Refining a minibinder against an orphan protein from Pseudomonadota

The target is an orphan protein from Pseudomonadota, or possibly one domain of it.

Target sequence: MELLHYLNERFITKSVLLAQTKATPQVLQALQEKGLMPHCSYRIALNIQCDSFFGEHNEDQALEYYAKGYTAWFGCISALSDESDAYALFSLRYKNALEQLKDAGHVLHSPQLNDDLDAHIEQEWQHFLSGTYGLCTHSGLPEDIAAKELAILEINQLIGQETLQPTQLKQLESAVNLLDSVSALFAPHERQRSSRHRLVDEVRRKYNLPAQ

Starting binder sequence: MSSSERYAKLLRTMTPKELLLYFLYEYSPVVFESPEEARRAFREYLRENGFSEEEIRKVFRALGFD

Computed backbone of the complex, before any changes:
Amino acid sequence: MELLHYLNERFITKSVLLAQTKATPQVLQALQEKGLMPHCSYRIALNIQCDSFFGEHNEDQALEYYAKGYTAWFGCISALSDESDAYALFSLRYKNALEQLKDAGHVLHSPQLNDDLDAHIEQEWQHFLSGTYGLCTHSGLPEDIAAKELAILEINQLIGQETLQPTQLKQLESAVNLLDSVSALFAPHERQRSSRHRLVDEVRRKYNLPAQ
Amino acid sequence: MSSSERYAKLLRTMTPKELLLYFLYEYSPVVFESPEEARRAFREYLRENGFSEEEIRKVFRALGFD
Repeated sequence: MELLHYLNERFITKSVLLAQTKATPQVLQALQEKGLMPHCSYRIALNIQCDSFFGEHNEDQALEYYAKGYTAWFGCISALSDESDAYALFSLRYKNALEQLKDAGHVLHSPQLNDDLDAHIEQEWQHFLSGTYGLCTHSGLPEDIAAKELAILEINQLIGQETLQPTQLKQLESAVNLLDSVSALFAPHERQRSSRHRLVDEVRRKYNLPAQ
Repeated sequence: MSSSERYAKLLRTMTPKELLLYFLYEYSPVVFESPEEARRAFREYLRENGFSEEEIRKVFRALGFD
């Protein structure tokens, strides 16, 4: 029940996704097979045994859980004149999110976010399509993915130093707050192994950073 | 030159596909209930940025929006 409570609060089921997008299951499946729409982050198999006034009842259910942002993603790709432009839209949104973060003071000279950016975004696209970024980001959308990647790289650079100056502590706090804002909460049984635990919770404790 | 004039000038350097992608980037949080709703919003976006009805028609024709 802890897992289902988390998923019902933080994700949407396939049924809800289809209702919100007004799509058929066949349309969704076709877009996923074409590499235009992400897969679910969780598949749940339920065996339900019910005992009530009307006697015993047994049923099996299969549930798929999707990031809440995927309703908006479906809307965007449905508006494209050529659905093959879905990657171009992802790349545009990812790059613009990085530029806005750099303008806000999150400057990092990692090759992944500079000279090798195009190759990196292609790998990020595959993780988006697989449902991985639906699991581990707040929305599953390109802006949160870009922010998560940048924040992780920035935090790791800072915590790799033996001592931090006061200005670097403020930079660390800002990066941790960014990561917190764009990362999933994770289910209770997942959290100890998560990047949230390592790079938000433990970093805040080690450096005496205030919670949001 | 004002920032709105600079933005309109930038948009006029774009192809029809680039304009559509930039519009969808600007409206990324919004859920459209249909492609027709998205096309209406896109037309209004172009109008707000100084495109004439003839220019909008050319953009829509190039994108296959009948």

Every structure and binding outcome here is a prediction, with no experimental measurement behind it.

The first trial is S28I, and this mutant should bind the target less avidly than the starting design, which remains the incumbent. The replacement puts a bulky, branched side chain where a binder loop has a small, polar serine. Neither design can be placed reliably on the target, so no contacts explain the loss.

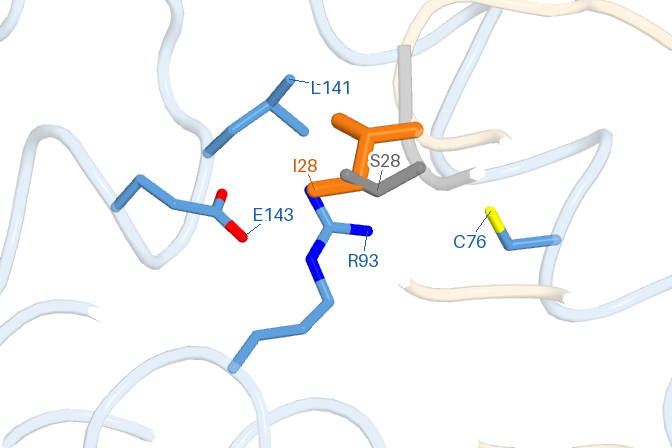
S28I, with the old side chain in gray, the new one in orange, and the target's Cys76, Arg93, Leu141 and Glu143 in blue. Dashes in these pictures mark polar contacts in a single prediction; some don't hold up in repeat predictions, and the text doesn't count them.

The K17N mutation is predicted to compromise affinity for the target. It exchanges a long, positively charged lysine in the binder's second helix for a short, neutral amide. Asparagine is generally a poorer helix former, but without a trustworthy model of either complex, the cause stays open.

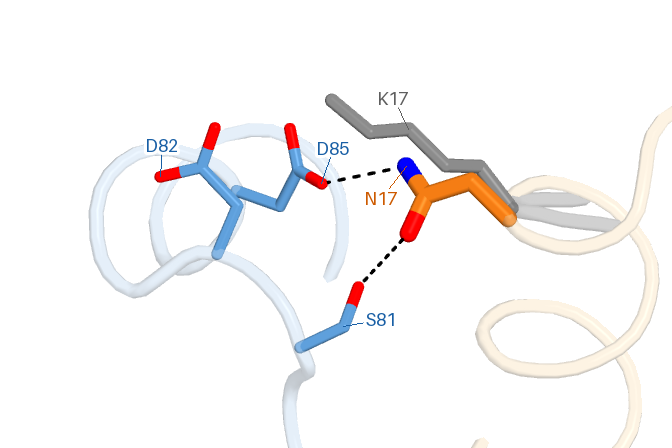
K17N, shown with the target's Ser81, Asp82 and Asp85.

Think of L20I as a downgrade to predicted binding. Isoleucine matches the size of the binder's Leu20, also in the second helix, but branches closer to the backbone. Shape may therefore matter here, though there are no dependable contacts to compare.

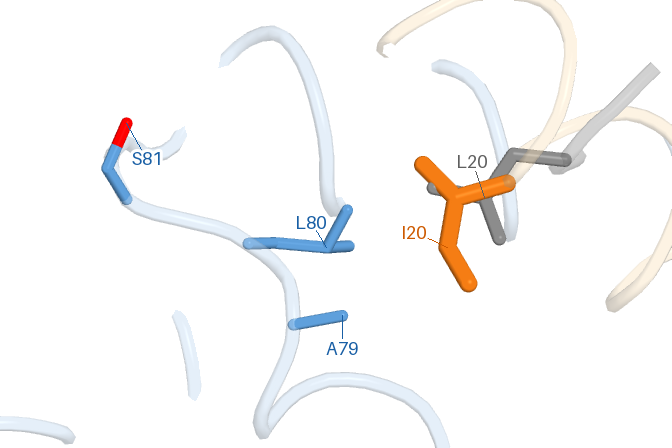
L20I, shown with the target's Ala79, Leu80 and Ser81.

The S28P mutant should bind the target about as well as the incumbent does. Proline removes the serine hydroxyl and restricts the backbone of the binder's loop, yet the bound arrangement is still uncertain. The incumbent keeps Ser28.

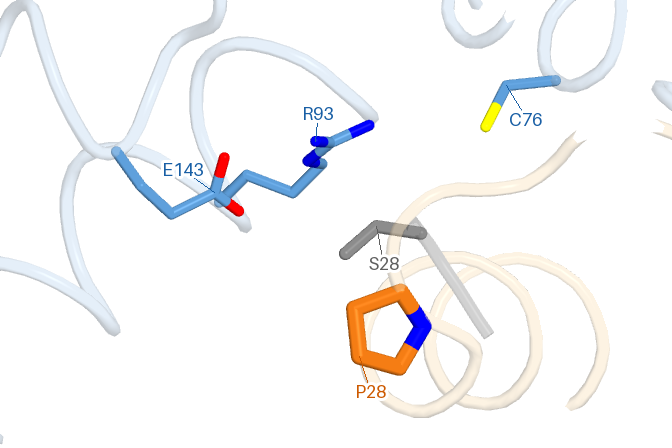
S28P, shown with the target's Cys76, Arg93 and Glu143.

The L63M mutation lowers the computed affinity. In the binder's fourth helix, a branched leucine gives way to a longer, more flexible methionine. Both are hydrophobic, and neither version docks convincingly enough to show why leucine does better.

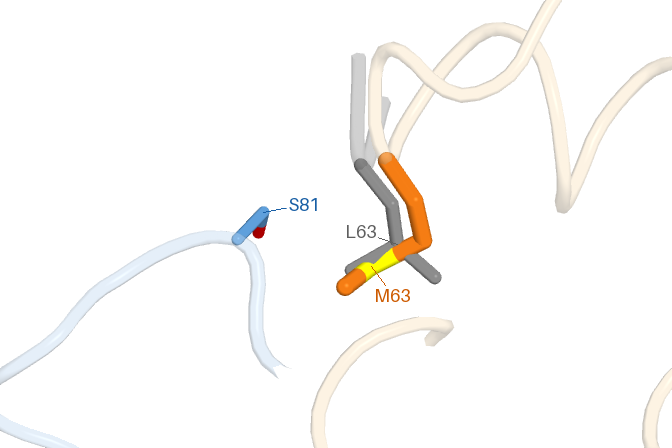
L63M, shown with the target's Ser81.

Think of S28G as an upgrade to modelled binding. With serine the binder has no clear place on the target, whereas with glycine it settles into one, and its Gly28 just grazes the target's Cys76, Arg93 and Ala72. Such light contact suggests that the gain comes from making room, or from a backbone bend that glycine adopts easily. S28G is carried forward as the new incumbent.

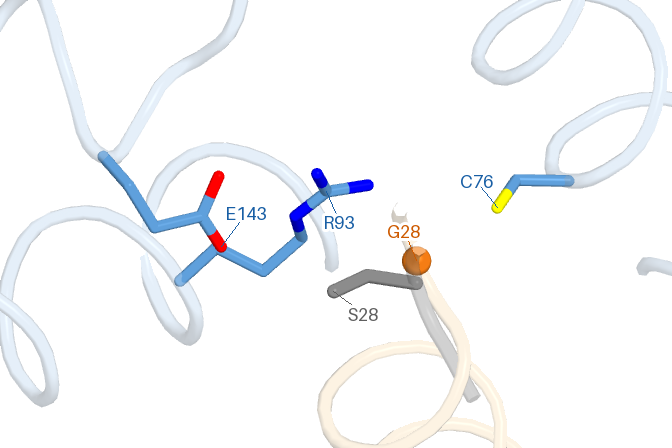
S28G, shown with the target's Cys76, Arg93 and Glu143.

The L20V mutant should bind the target far less avidly than this incumbent. The binder's Leu20 rests against Leu80 and Ser81 in a target loop, and with valine there the complex is no longer well defined. Valine is one carbon shorter and branches next to the backbone, as isoleucine does, so both may lack the shape to meet this loop.

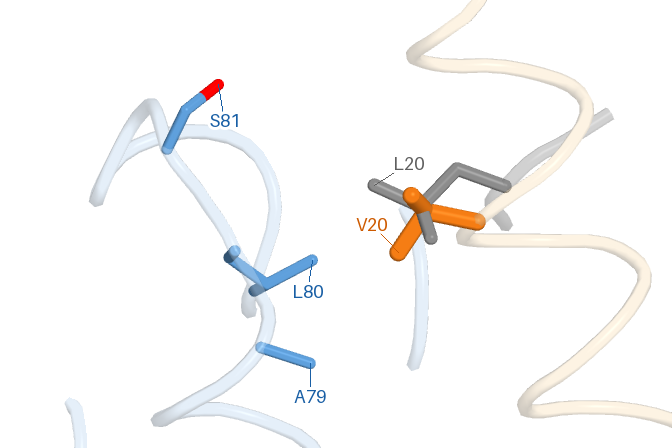
L20V, shown with the target's Ala79, Leu80 and Ser81.

The G28M mutation is expected to compromise affinity severely. A long side chain now occupies the spot where the binder's Gly28 skims the target's Ala72, Cys76 and Arg93, and the binder loses its clear placement. The likely reading is that this close approach leaves no space for methionine, flexible as it is.

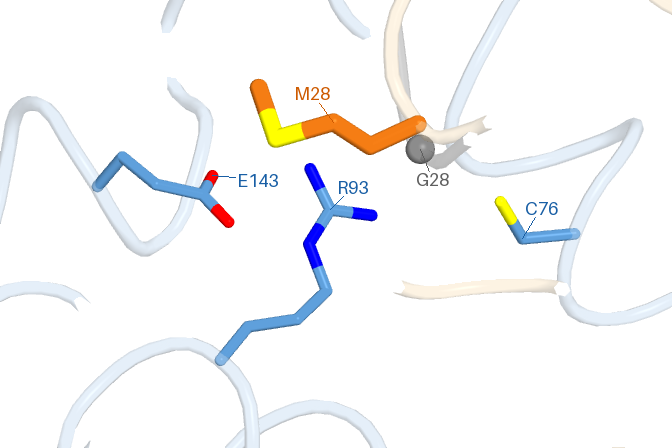
G28M, shown with the target's Cys76, Arg93 and Glu143.

Think of L20F as a large downgrade to predicted binding. The binder's leucine lies against the target's Leu80 and Ser81, while the phenylalanine version finds no convincing fit. A broad, rigid ring is probably too much for this spot, where hydrophobic character alone does not seem to be enough.

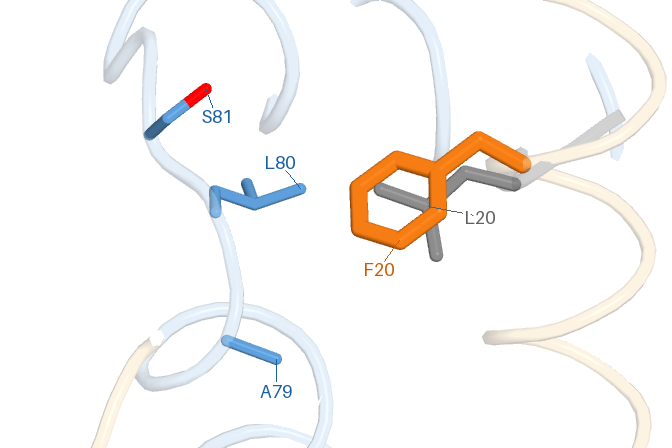
L20F, shown with the target's Ala79, Leu80 and Ser81.

The K17E mutant should bind much less avidly than the incumbent. The binder's Lys17 leans on the target's Asp85 and forms a salt bridge with it, a pairing of opposite charges. Glutamate would bring one negative charge up to another, which plausibly explains why the mutant has no reliable docked structure.

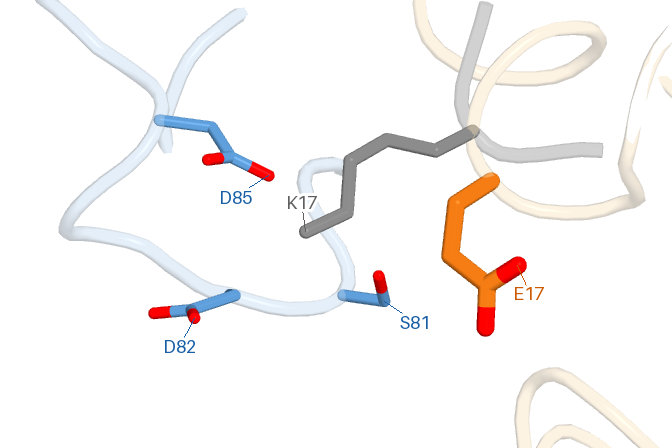
K17E, shown with the target's Ser81, Asp82 and Asp85.

The L24M mutation sharply reduces modelled affinity. From the second helix, the binder's Leu24 nestles into a hydrophobic patch made of the target's Cys76, Ala79, Leu80 and Leu89. With methionine, the binder's position becomes uncertain. Leucine's forked tip may fill this patch better than an unbranched chain, which also has more freedom to lose on binding.

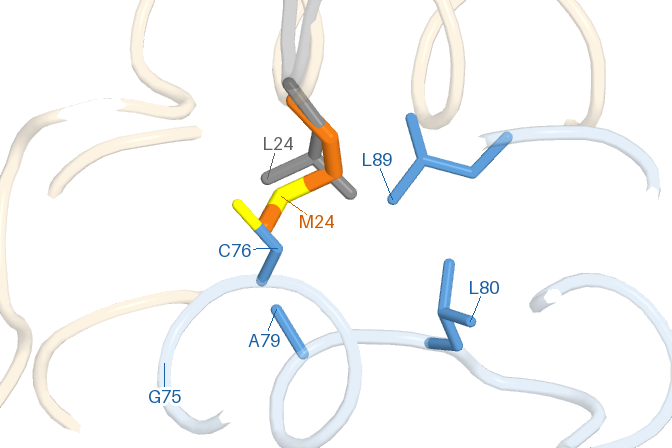
L24M, shown with the target's Gly75, Cys76, Ala79, Leu80 and Leu89.

Think of E26L as an upgrade to predicted binding. Neither the old glutamate nor the new leucine, in the binder's second helix, keeps a consistent contact with the target, so the interface does not explain the gain. Leucine might steady the binder's own fold, but that is conjecture. The incumbent becomes S28G+E26L.

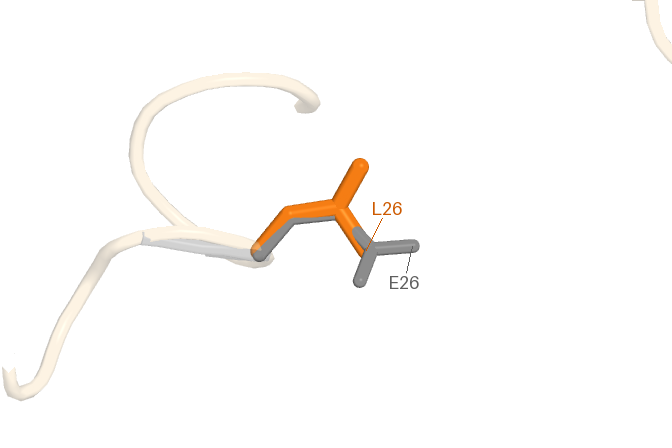
E26L, with no target residue near enough to be drawn.

The L24I mutant should bind far less avidly than the updated incumbent. The binder's Leu24 still sits among the target's Cys76, Ala79, Leu80 and Leu89, and merely moving its branch point leaves the complex unresolved. Together with the methionine trial, this suggests a patch that selects for leucine's shape.

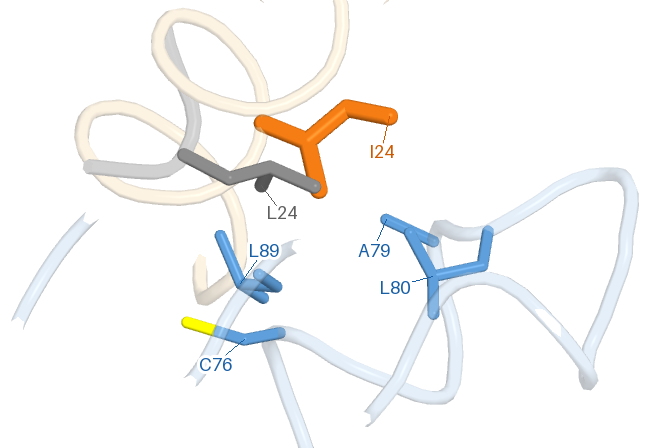
L24I, shown with the target's Cys76, Ala79, Leu80 and Leu89.

The L63T mutation is predicted to cost a great deal of affinity. The binder's Leu63 presses against the target's Ser81, and the threonine version has no dependable placement. Threonine is shorter, more polar and less suited to a helix. Since hydrophobic methionine also loses here, leucine's particular fit, against the target or within the binder, may be what counts.

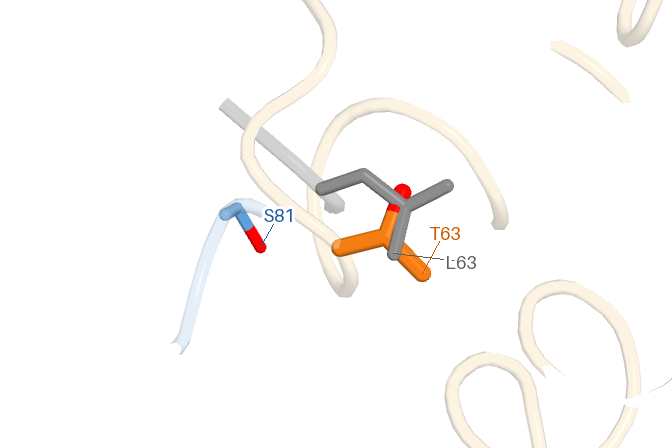
L63T, shown with the target's Ser81.

Think of K17Y as a major downgrade to computed binding. Tyrosine cannot reproduce the salt bridge from the binder's Lys17 to the target's Asp85, and no clear binding mode emerges. Asparagine, glutamate and tyrosine differ widely, but all lack a positive charge, which is the simplest explanation for their losses.

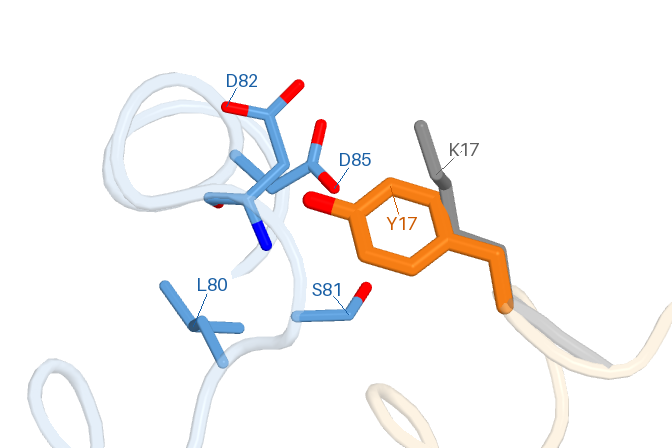
K17Y laid onto the earlier design's pose, with the target's Leu80, Ser81, Asp82 and Asp85.

The L20F mutant, this time made on S28G+E26L, should bind far less avidly than the incumbent. Here the binder's Leu20 contacts the target's Leu80, and the aromatic replacement again leaves the docking in doubt. Whatever E26L contributes, it does not appear to make room for the ring.

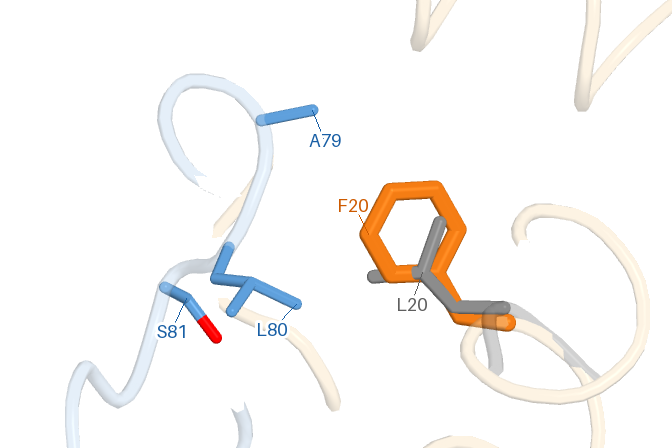
L20F, shown with the target's Ala79, Leu80 and Ser81.

The G28D mutation heavily compromises predicted affinity. The binder's Gly28 brushes the target's Ala72, Cys76 and Arg93, so an aspartate could in principle pair with the arginine. Instead, the mutant has no settled position. No other residue tried here matches glycine, which points to tight space or a special backbone geometry.

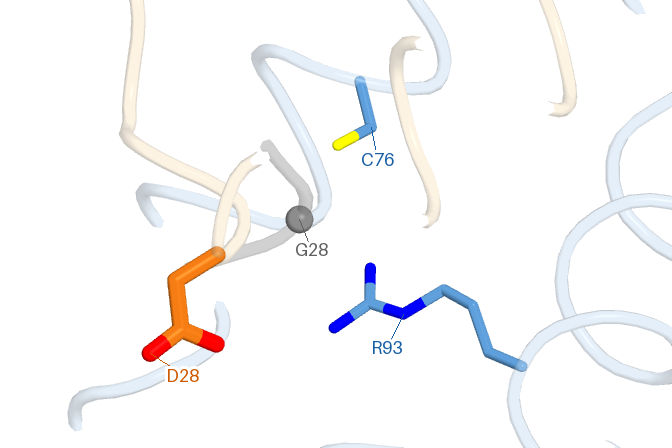
G28D laid onto the earlier design's pose, with the target's Cys76 and Arg93.

Think of P29H as a large upgrade to predicted binding. In the binder's loop, Pro29 makes only glancing contact with the target's Ala72 and Arg93, whereas His29 lies against the target's Leu141. The backbone of the neighboring binder residue, Gly28, also gains a hydrogen bond to the target's Arg93. Removing proline's constraint may let the loop adjust toward that arginine, while the histidine ring offers the leucine a flat surface. P29H joins the incumbent.

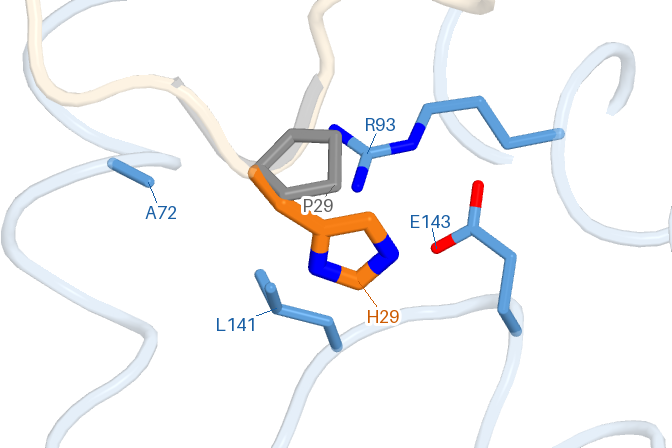
P29H, shown with the target's Ala72, Arg93, Leu141 and Glu143.

The best design overall is S28G+E26L+P29H. It is predicted to bind far better than the starting design, and its interface is modelled with confidence.

Final binder sequence: MSSSERYAKLLRTMTPKELLLYFLYLYGHVVFESPEEARRAFREYLRENGFSEEEIRKVFRALGFD

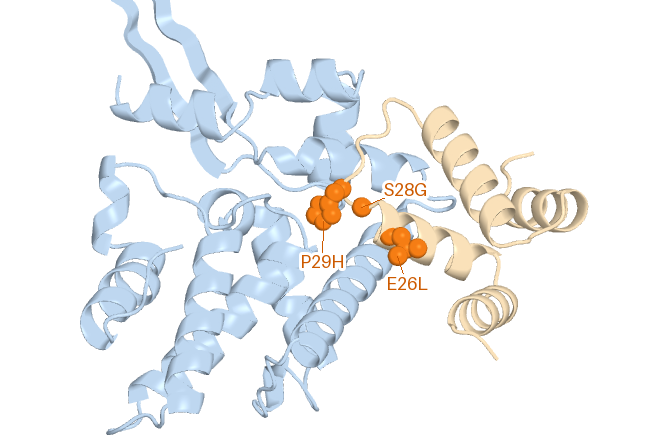
The whole final complex, with the target in pale blue, the binder in pale orange, and the side chains changed by S28G+E26L+P29H as orange spheres.

For this target, the predictions favor a binder whose second helix presents leucines and a well-placed positive charge. The binder's Leu24 covers the target's Cys76, Ala79, Leu80 and Leu89, its Leu20 meets the target's Leu80, and its Lys17 pairs with the target's Asp85. From the fourth helix, the binder's Leu63 rests on the target's Ser81. In the loop after the second helix, the predictions favor glycine at position 28, with its backbone available to the target's Arg93, and histidine at 29, against the target's Leu141. They also prefer leucine to glutamate at binder position 26, for reasons the contacts do not reveal.

Other modelled contacts complete the interface, though no trial tests them. The binder's Leu21 touches the target's Leu89, and its Tyr25 lies along the target's Leu92, Arg93 and Asn96 while hydrogen bonding to Gln100. The binder's Val31 meets the target's Thr71 and Ala72, its Glu33 forms a salt bridge with the target's Lys22, and its Pro35 and Phe65 sit on the target's Ser78 and Ser81, respectively.

On the binder, the predictions argue against giving up the positive charge at position 17, adding a side chain at 28, or exchanging the leucines at 20, 24 and 63, even for close hydrophobic relatives.